The starting design is a 122-residue nanobody modelled against strands, loops and helices of a bacterial polyketide cyclase, which it touches with all three CDR loops and part of its framework.

Target sequence: MSKPEFVYVIYIEASCEKVWDALIDPEMTKDYWGRHRNSSDWSKGAKWQHEDYDDPSKVAIAGTVIESERPHRLVLSWARPENLGDPDKVSRVTFTIEEQFGSTRLTVVHSELDDEMLRGVSAGWPPILSSMKTLLETGASMPMTRRRWKSGE

Starting nanobody: QVQLQESGGGLVQAGGSLRLSCAVSGSSISDYRMGWYRQAPGKQREFVASIYSNGKAYYRDSVKGRFTISRDNAKNTVYLQMNSLKPEDTAVYYCNAQELVTAERTEVVNYWGQGTQVTVSS

Folding the sequences together gives this model.
Amino acid sequence: MSKPEFVYVIYIEASCEKVWDALIDPEMTKDYWGRHRNSSDWSKGAKWQHEDYDDPSKVAIAGTVIESERPHRLVLSWARPENLGDPDKVSRVTFTIEEQFGSTRLTVVHSELDDEMLRGVSAGWPPILSSMKTLLETGASMPMTRRRWKSGE
Amino acid sequence: QVQLQESGGGLVQAGGSLRLSCAVSGSSISDYRMGWYRQAPGKQREFVASIYSNGKAYYRDSVKGRFTISRDNAKNTVYLQMNSLKPEDTAVYYCNAQELVTAERTEVVNYWGQGTQVTVSS
Repeated sequence: MSKPEFVYVIYIEASCEKVWDALIDPEMTKDYWGRHRNSSDWSKGAKWQHEDYDDPSKVAIAGTVIESERPHRLVLSWARPENLGDPDKVSRVTFTIEEQFGSTRLTVVHSELDDEMLRGVSAGWPPILSSMKTLLETGASMPMTRRRWKSGE
Repeated sequence: QVQLQESGGGLVQAGGSLRLSCAVSGSSISDYRMGWYRQAPGKQREFVASIYSNGKAYYRDSVKGRFTISRDNAKNTVYLQMNSLKPEDTAVYYCNAQELVTAERTEVVNYWGQGTQVTVSS
């Protein structure tokens, strides 16, 4: 049987380009993603990592950019740094960003998860994505995701 | 062994300009995300600017439009041009080189310079 996956679909009143930028721009992610940033040059095959906005020694997640087609598709491998060398502990996240009759549909598919990873991403993605939507639509993120998180939560 | 040496700090009046330099030895800057961080007394070190080998740069909002990070691969040097300086820019500025983690090397690796003091008087 295949490994479990997590699927989340959210509609956002912002352009596909703004949704893309919300995923990669440190000045946006710091506000809704626990004061963390996603660091990469975002080219296909590049390394990427999820780290504290101010302290680059605190890396929570890292991987490789598998696909990068702004503004519609971003595919990343995803693991805790210590697990990057263990294929059984590397997951994959796919962001699909589509225009839907004046709105943007963001589909997040996080696949190749084990049970522990599934619990973690199932708890994390909904508040993060809700807060990103709130930031893009109102100019302010939700308070619960604005505070600095410990790397690895 | 990678070593980073900052220079160009000093005392400047508000509204003035400084150009910081970070000379790197022991490796090519093209292998790293290069960046500048700063730390004021009693505060945590904070991000200022970063630049990737493809030239893409990112800035802290409070310095955007006033500061410019750049690189010169031939001199293996990264710069921070700081214009329209404000007293709140007063800090020790640190150059950073980060090697992003990989499957082959999973430890987080950051190299830091000694820092250079920037003091902006009102």

Residues are numbered sequentially along each chain, not by an antibody scheme. In CDR1, Arg33 pairs with target Glu51, while CDR2 lies along target Ser39 to Asp41. CDR3 reaches across target Lys47 and Gln49 to Pro81 and Leu84, and the framework meets the target loop from Tyr53 to Pro56. All structures and binding changes here are computed predictions, not measurements.

## Round 1: R33D+Y58F

Does R33D+Y58F make the nanobody bind better? No, predicted binding is far worse, and the starting design stays. Binder Arg33 has a salt bridge to target Glu51 and a hydrogen bond to Ser39, while binder Tyr58 rests on target Pro26. The variant cannot be placed reliably. An aspartate facing Glu51 would plausibly turn attraction into repulsion, though neither replacement is tested alone.

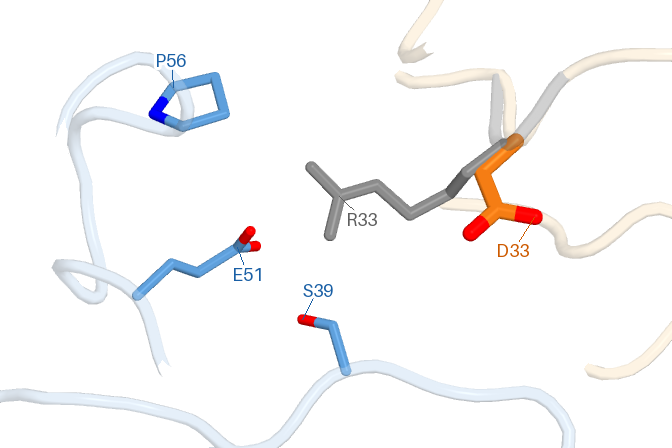
R33D is laid onto the earlier pose near target Ser39 and Glu51, with the old side chain gray, the new one orange and target residues blue. Here and below, any dashes link polar atoms that lie close in one sampled model; the text follows the consensus of the predictions, so the two can differ.

## Round 2: Y58N+N96H

Would Y58N+N96H bind any differently from the starting design? Yes, it is predicted to bind more strongly and becomes the best design so far. Binder Asn58 keeps the tyrosine's contact with target Pro26. Binder His96 settles against target Pro56, which the asparagine only grazes, while binder Asn110 stops packing there. A ring against proline may explain the gain, but either replacement could contribute. Both carry forward.

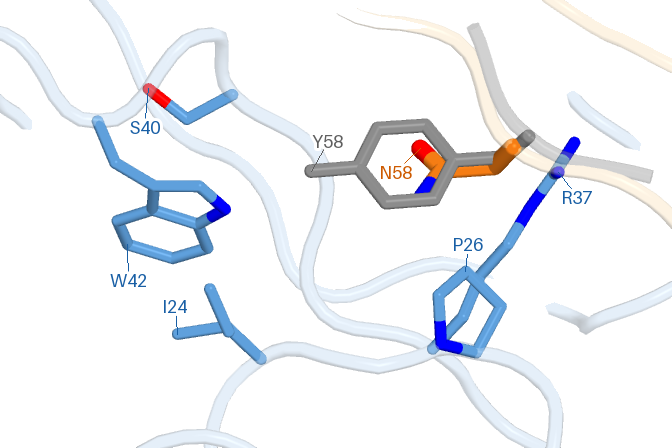
Y58N is shown near target Pro26, Arg37 and Trp42.

## Round 3: N54K+L100V

Does N54K+L100V hurt or help? It hurts predicted binding badly and is dropped. Beforehand, binder Asn54 lies against target Asp41, and binder Leu100 against target Lys47 and Gln49. Lysine might seem suited to Asp41, while valine has less reach than leucine, but the variant's position is too uncertain to show what either does.

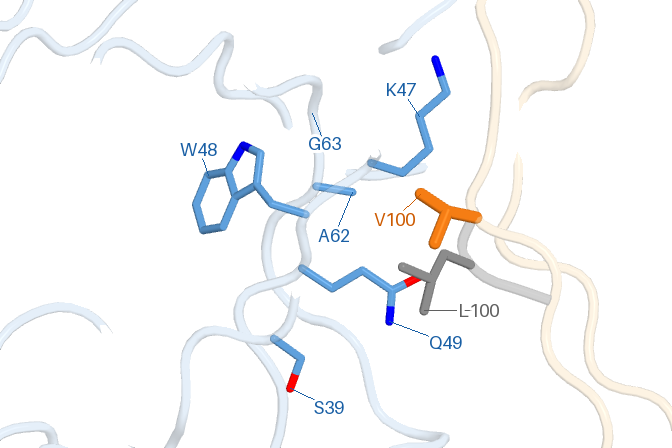
L100V is shown beside target Lys47, Trp48 and Gln49.

## Round 4: Y52K+T102V

Suppose Y52K+T102V were introduced: what would happen? Predicted binding falls sharply, so neither is kept. Binder Tyr52 hydrogen-bonds to the backbone of target Ser40 and covers Ser40 and Asp41, while binder Thr102 touches target Lys47. No dependable complex emerges. Losing the tyrosine's ring and hydroxyl, or the threonine's polarity, could be responsible.

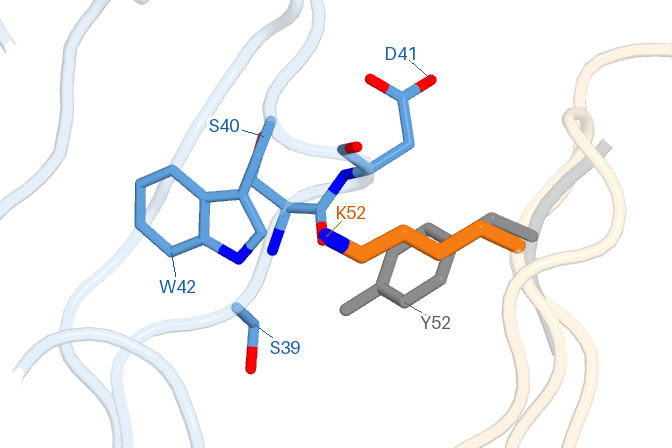
Y52K is overlaid on the earlier pose beside target Ser40 and Asp41.

## Round 5: Q98F+V101Q

Does Q98F+V101Q improve binding? No, modelled binding is much weaker, and the pair is discarded. Binder Gln98 hydrogen-bonds to target Gln49 and the Pro56 backbone; phenylalanine merely leans on target Ser39 and Gln49. Binder Val101 touches target Leu84 and makes a backbone hydrogen bond to Gln49; glutamine only brushes target Lys47.

The nanobody shifts, gaining framework contacts with target Asp54, Asp55 and Arg148 but losing contacts at Asp41 and Glu27. This suggests that one or both original residues help hold it in position.

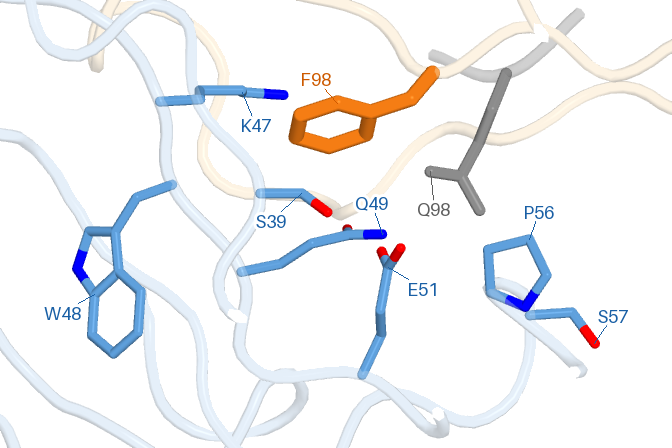
Q98F is shown among target Ser39, Gln49 and Pro56.

## Round 6: N54D+T102S

Would N54D+T102S bind differently from the best design so far? No, the prediction is essentially unchanged, and the pair is not adopted. Where binder Asn54 rests on target Asp41, aspartate brings like charges together. Binder Ser102 keeps the threonine's contact with target Lys47, and binder Glu99 gains a salt bridge to that lysine. Binder Asn110 also meets target Ser57, while binder Thr106 leaves target Pro81. Gains and losses may cancel.

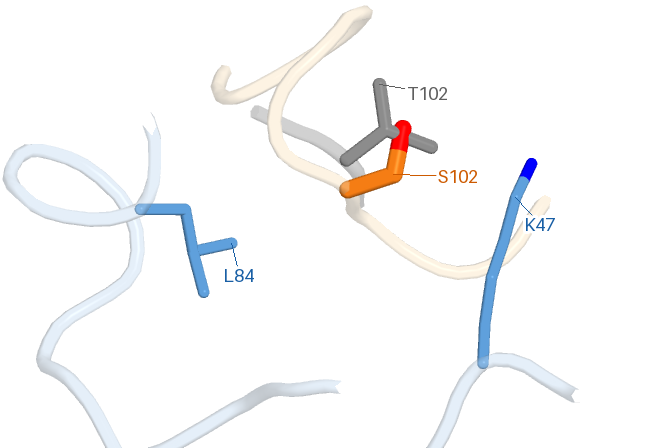
T102S is shown with target Lys47 and Leu84.

## Round 7: R33H+L100N

Is R33H+L100N a help or a hindrance? It is predicted to be a large hindrance and is set aside. The variant has no trustworthy placement. Histidine, shorter and mostly neutral, probably cannot reproduce binder Arg33's bonds to target Glu51 and Ser39. Polar asparagine may also be a poor substitute for binder Leu100 against target Lys47 and Gln49. Their effects cannot be separated.

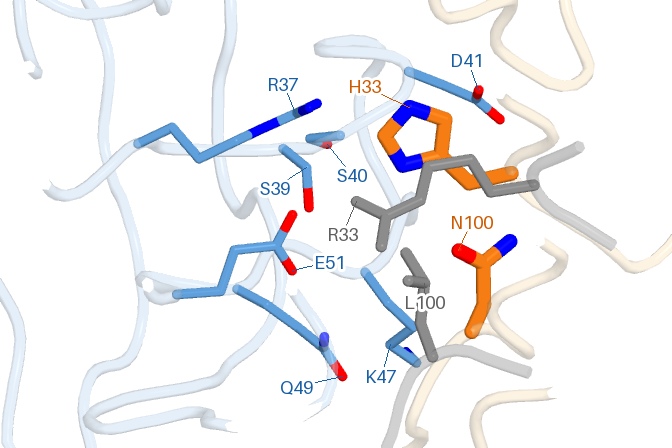
R33H+L100N is shown near target Ser39, Lys47, Gln49 and Glu51.

## Round 8: A103I

What would happen if A103I were introduced? Binding is expected to weaken greatly, so alanine stays. Both side chains touch target Leu84, but elsewhere binder Arg60 loses its salt bridge to target Asp54. Extra bulk in CDR3 may disturb how the framework sits; the local contact alone does not explain the drop.

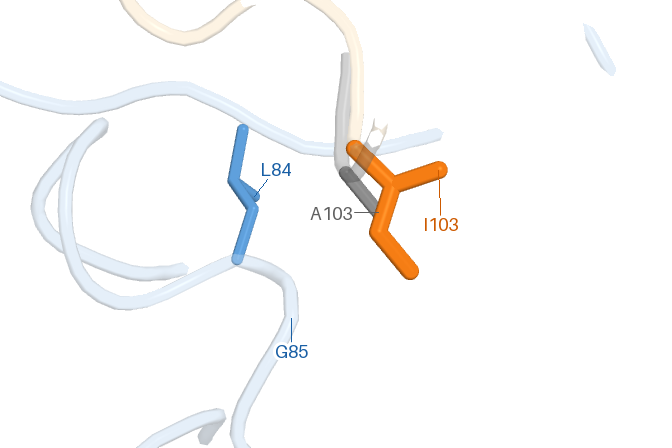
A103I is shown beside target Leu84 and Gly85.

## Round 9: Y52N+T106F

Does Y52N+T106F strengthen binding? No, computed binding drops steeply, and both are rejected. Binder Tyr52 lies on target Ser40 and Asp41, and binder Thr106 on target Pro81; how the variant sits is unresolved. Asparagine may be too short to reach the Ser40 backbone, or phenylalanine may crowd Pro81.

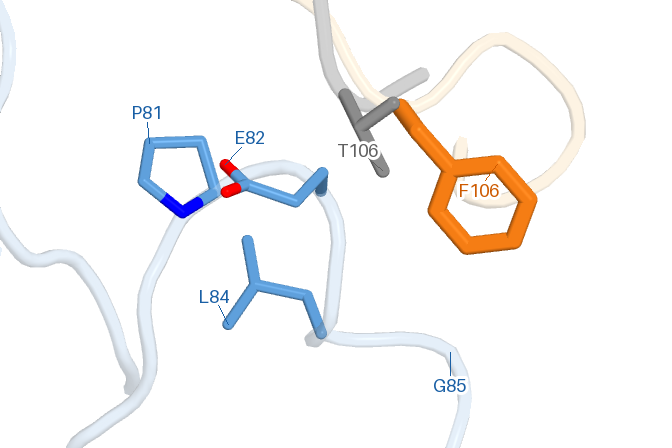
T106F is superimposed on the earlier pose near target Pro81 and Leu84.

## Round 10: V108L

Would V108L change how strongly the nanobody binds? Yes, it is predicted to bind more weakly, so valine remains. Both residues contact target Ser57 and Val59. The longer leucine may fit this loop less comfortably, but the contacts reveal no cause.

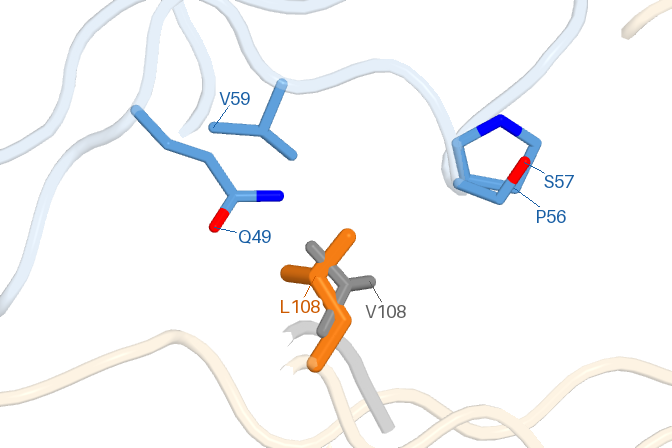
V108L is shown next to target Ser57 and Val59.

## Round 11: V101E

Does V101E help or hurt? It hurts severely in the prediction and is not kept. Binder Val101 touches target Leu84 while its backbone hydrogen-bonds to target Gln49. With glutamate, no convincing arrangement is found. A charge beside the nonpolar Leu84 is probably unfavorable and might also unsettle the backbone bond.

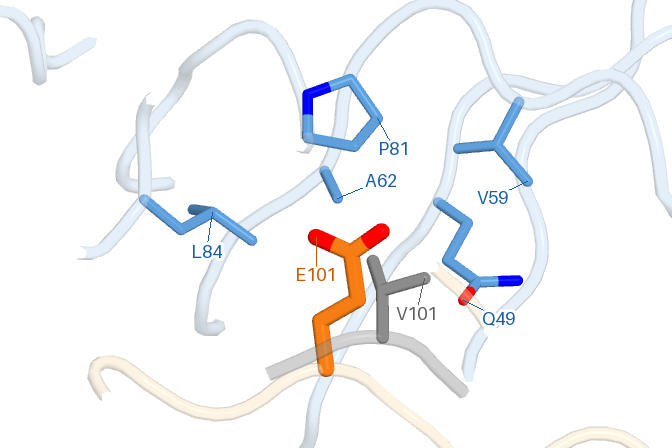
V101E is shown among target Gln49, Val59 and Leu84.

## Round 12: T102S

Suppose T102S were made alone: what then? Predicted binding improves, giving a new best design so far. Like threonine, binder Ser102 touches target Lys47, and binder Glu99 again gains its salt bridge to that lysine. Removing a methyl group may let the charges approach. Since round 6 differs only by N54D, that replacement appears to cancel the benefit, plausibly by repelling target Asp41.

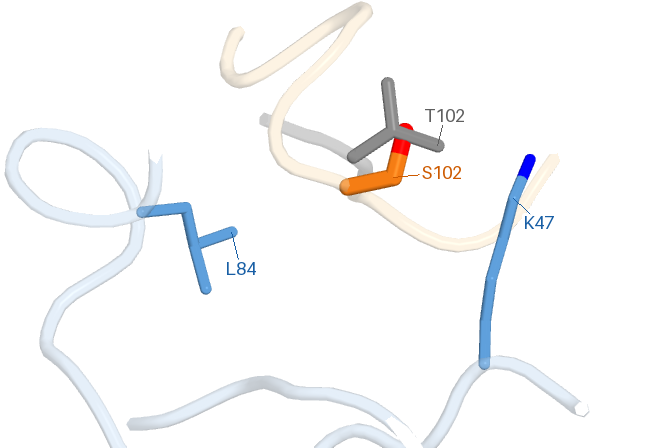
T102S is shown near target Lys47 and Leu84.

## Round 13: E99Y+S102I

Does E99Y+S102I make binding better? No, it is modelled as far worse, and the round 12 design stands. Binder Glu99 and Ser102 both engage target Lys47. Tyrosine removes the salt bridge's negative charge, and isoleucine adds bulk where serine outperforms threonine. Either could matter, as the variant's own contacts cannot be established.

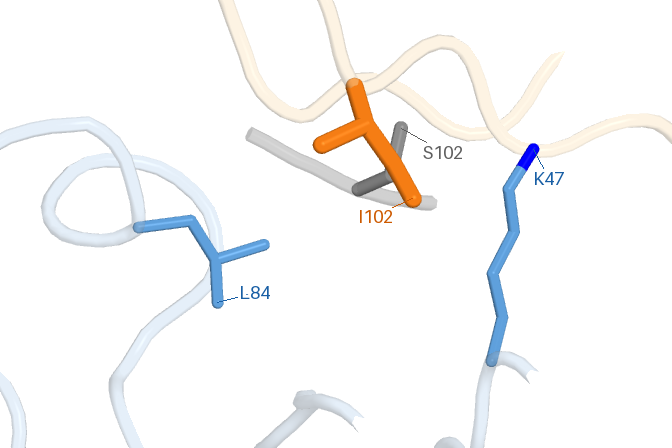
S102I is laid onto the earlier pose beside target Lys47 and Leu84.

## Round 14: V101L+A103I

Would V101L+A103I bind any differently? Yes, far more weakly by prediction, so the pair is dropped. Binder Val101 bonds through its backbone to target Gln49, and binder Ala103 meets target Leu84. Enlarging both leaves the docking uncertain. A103I is already unfavorable alone in round 8, so leucine's share is unknown.

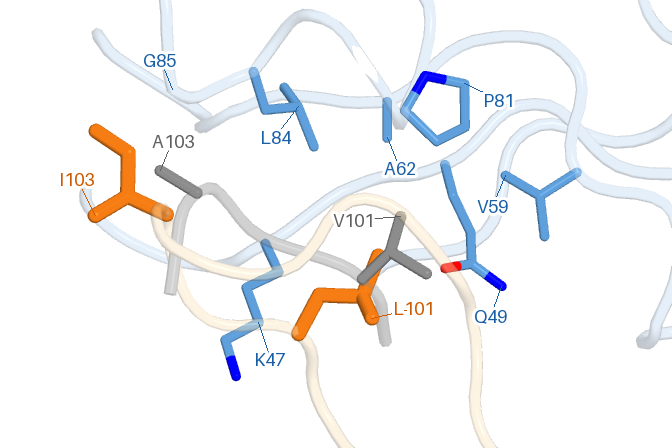
V101L+A103I is overlaid on the earlier pose near target Gln49, Pro81 and Leu84.

## Round 15: L100I

Does L100I hurt or help? It hurts predicted binding greatly, and leucine stays. Isoleucine still touches target Lys47 and Gln49, and binder Tyr37 gains contact with target Asp54, but binder Glu99 loses its salt bridge to Lys47. Branching closer to the backbone may disturb the fit around that lysine.

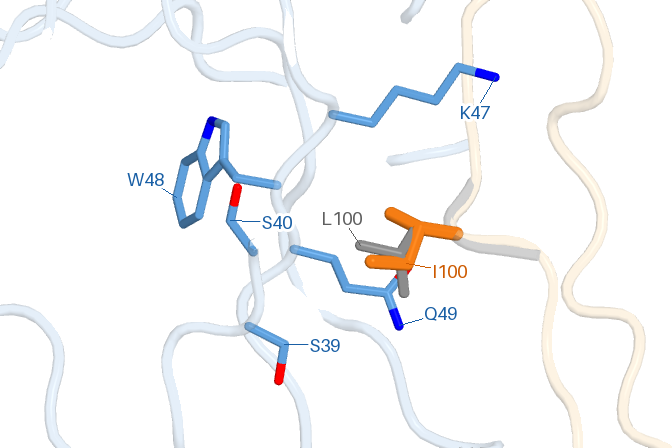
L100I is shown against target Lys47, Trp48 and Gln49.

## Round 16: L100V

What would L100V do on its own? Binding is expected to weaken, so it is not adopted. Valine keeps leucine's contacts with target Lys47 and Gln49, yet binder Glu99 again loses its salt bridge. Binder Tyr37 also loses a hydrogen bond to target Arg37, and binder Ala103 leaves target Leu84. Valine shares isoleucine's branching, suggesting a common cause, though the contacts do not explain its smaller penalty.

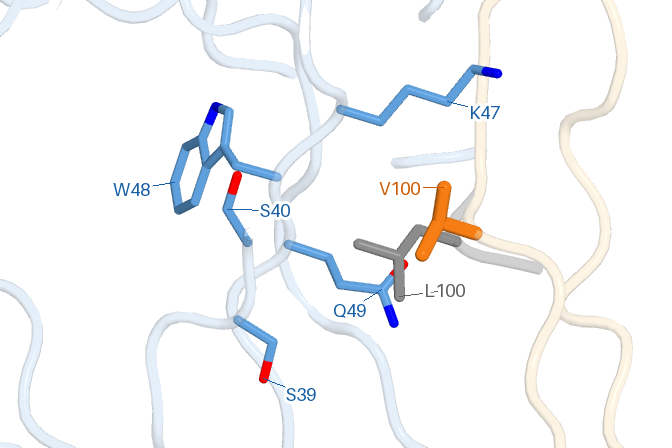
L100V is shown near target Ser39, Lys47 and Gln49.

## What the target favors

The best design overall is that of round 12, carrying Y58N+N96H+T102S. It has a confidently modelled interface and is predicted to bind far better than the start.

Final nanobody: QVQLQESGGGLVQAGGSLRLSCAVSGSSISDYRMGWYRQAPGKQREFVASIYSNGKANYRDSVKGRFTISRDNAKNTVYLQMNSLKPEDTAVYYCHAQELVSAERTEVVNYWGQGTQVTVSS

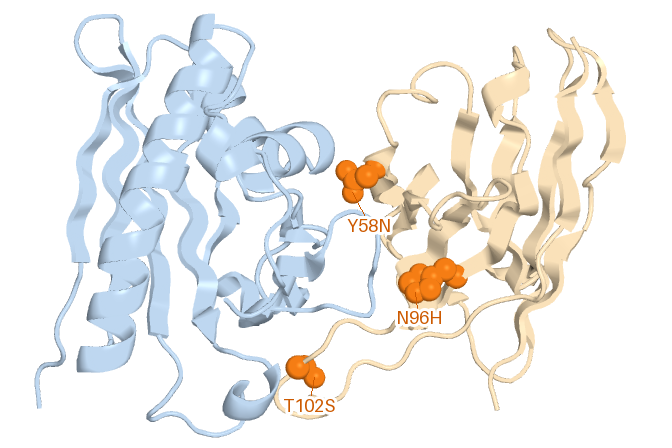
The whole final complex shows the target in pale blue and the binder in pale orange, with side chains that differ from the start as orange spheres.

The predictions favor a close CDR3 fit around target Lys47 and Gln49. On the binder, that means acidic Glu99, leucine at 100, nonpolar Val101 and small Ser102, with compact Ala103 and Val108 alongside. They also favor Asn58 and His96, tested only as a pair, against the target's prolines.

Positive Arg33, aromatic Tyr52 and hydrogen-bonding Gln98 appear worth keeping in the binder, though the evidence comes from paired replacements. Its framework residues Tyr37, Phe47, Arg60 and Trp112 also carry the interface but are untested.

The predictions disfavor negative charge at binder positions 54 and 101, branching near the backbone at 100, and added bulk at 103 and 108. On this surface, even a conservative replacement that keeps its own contacts can weaken predicted binding.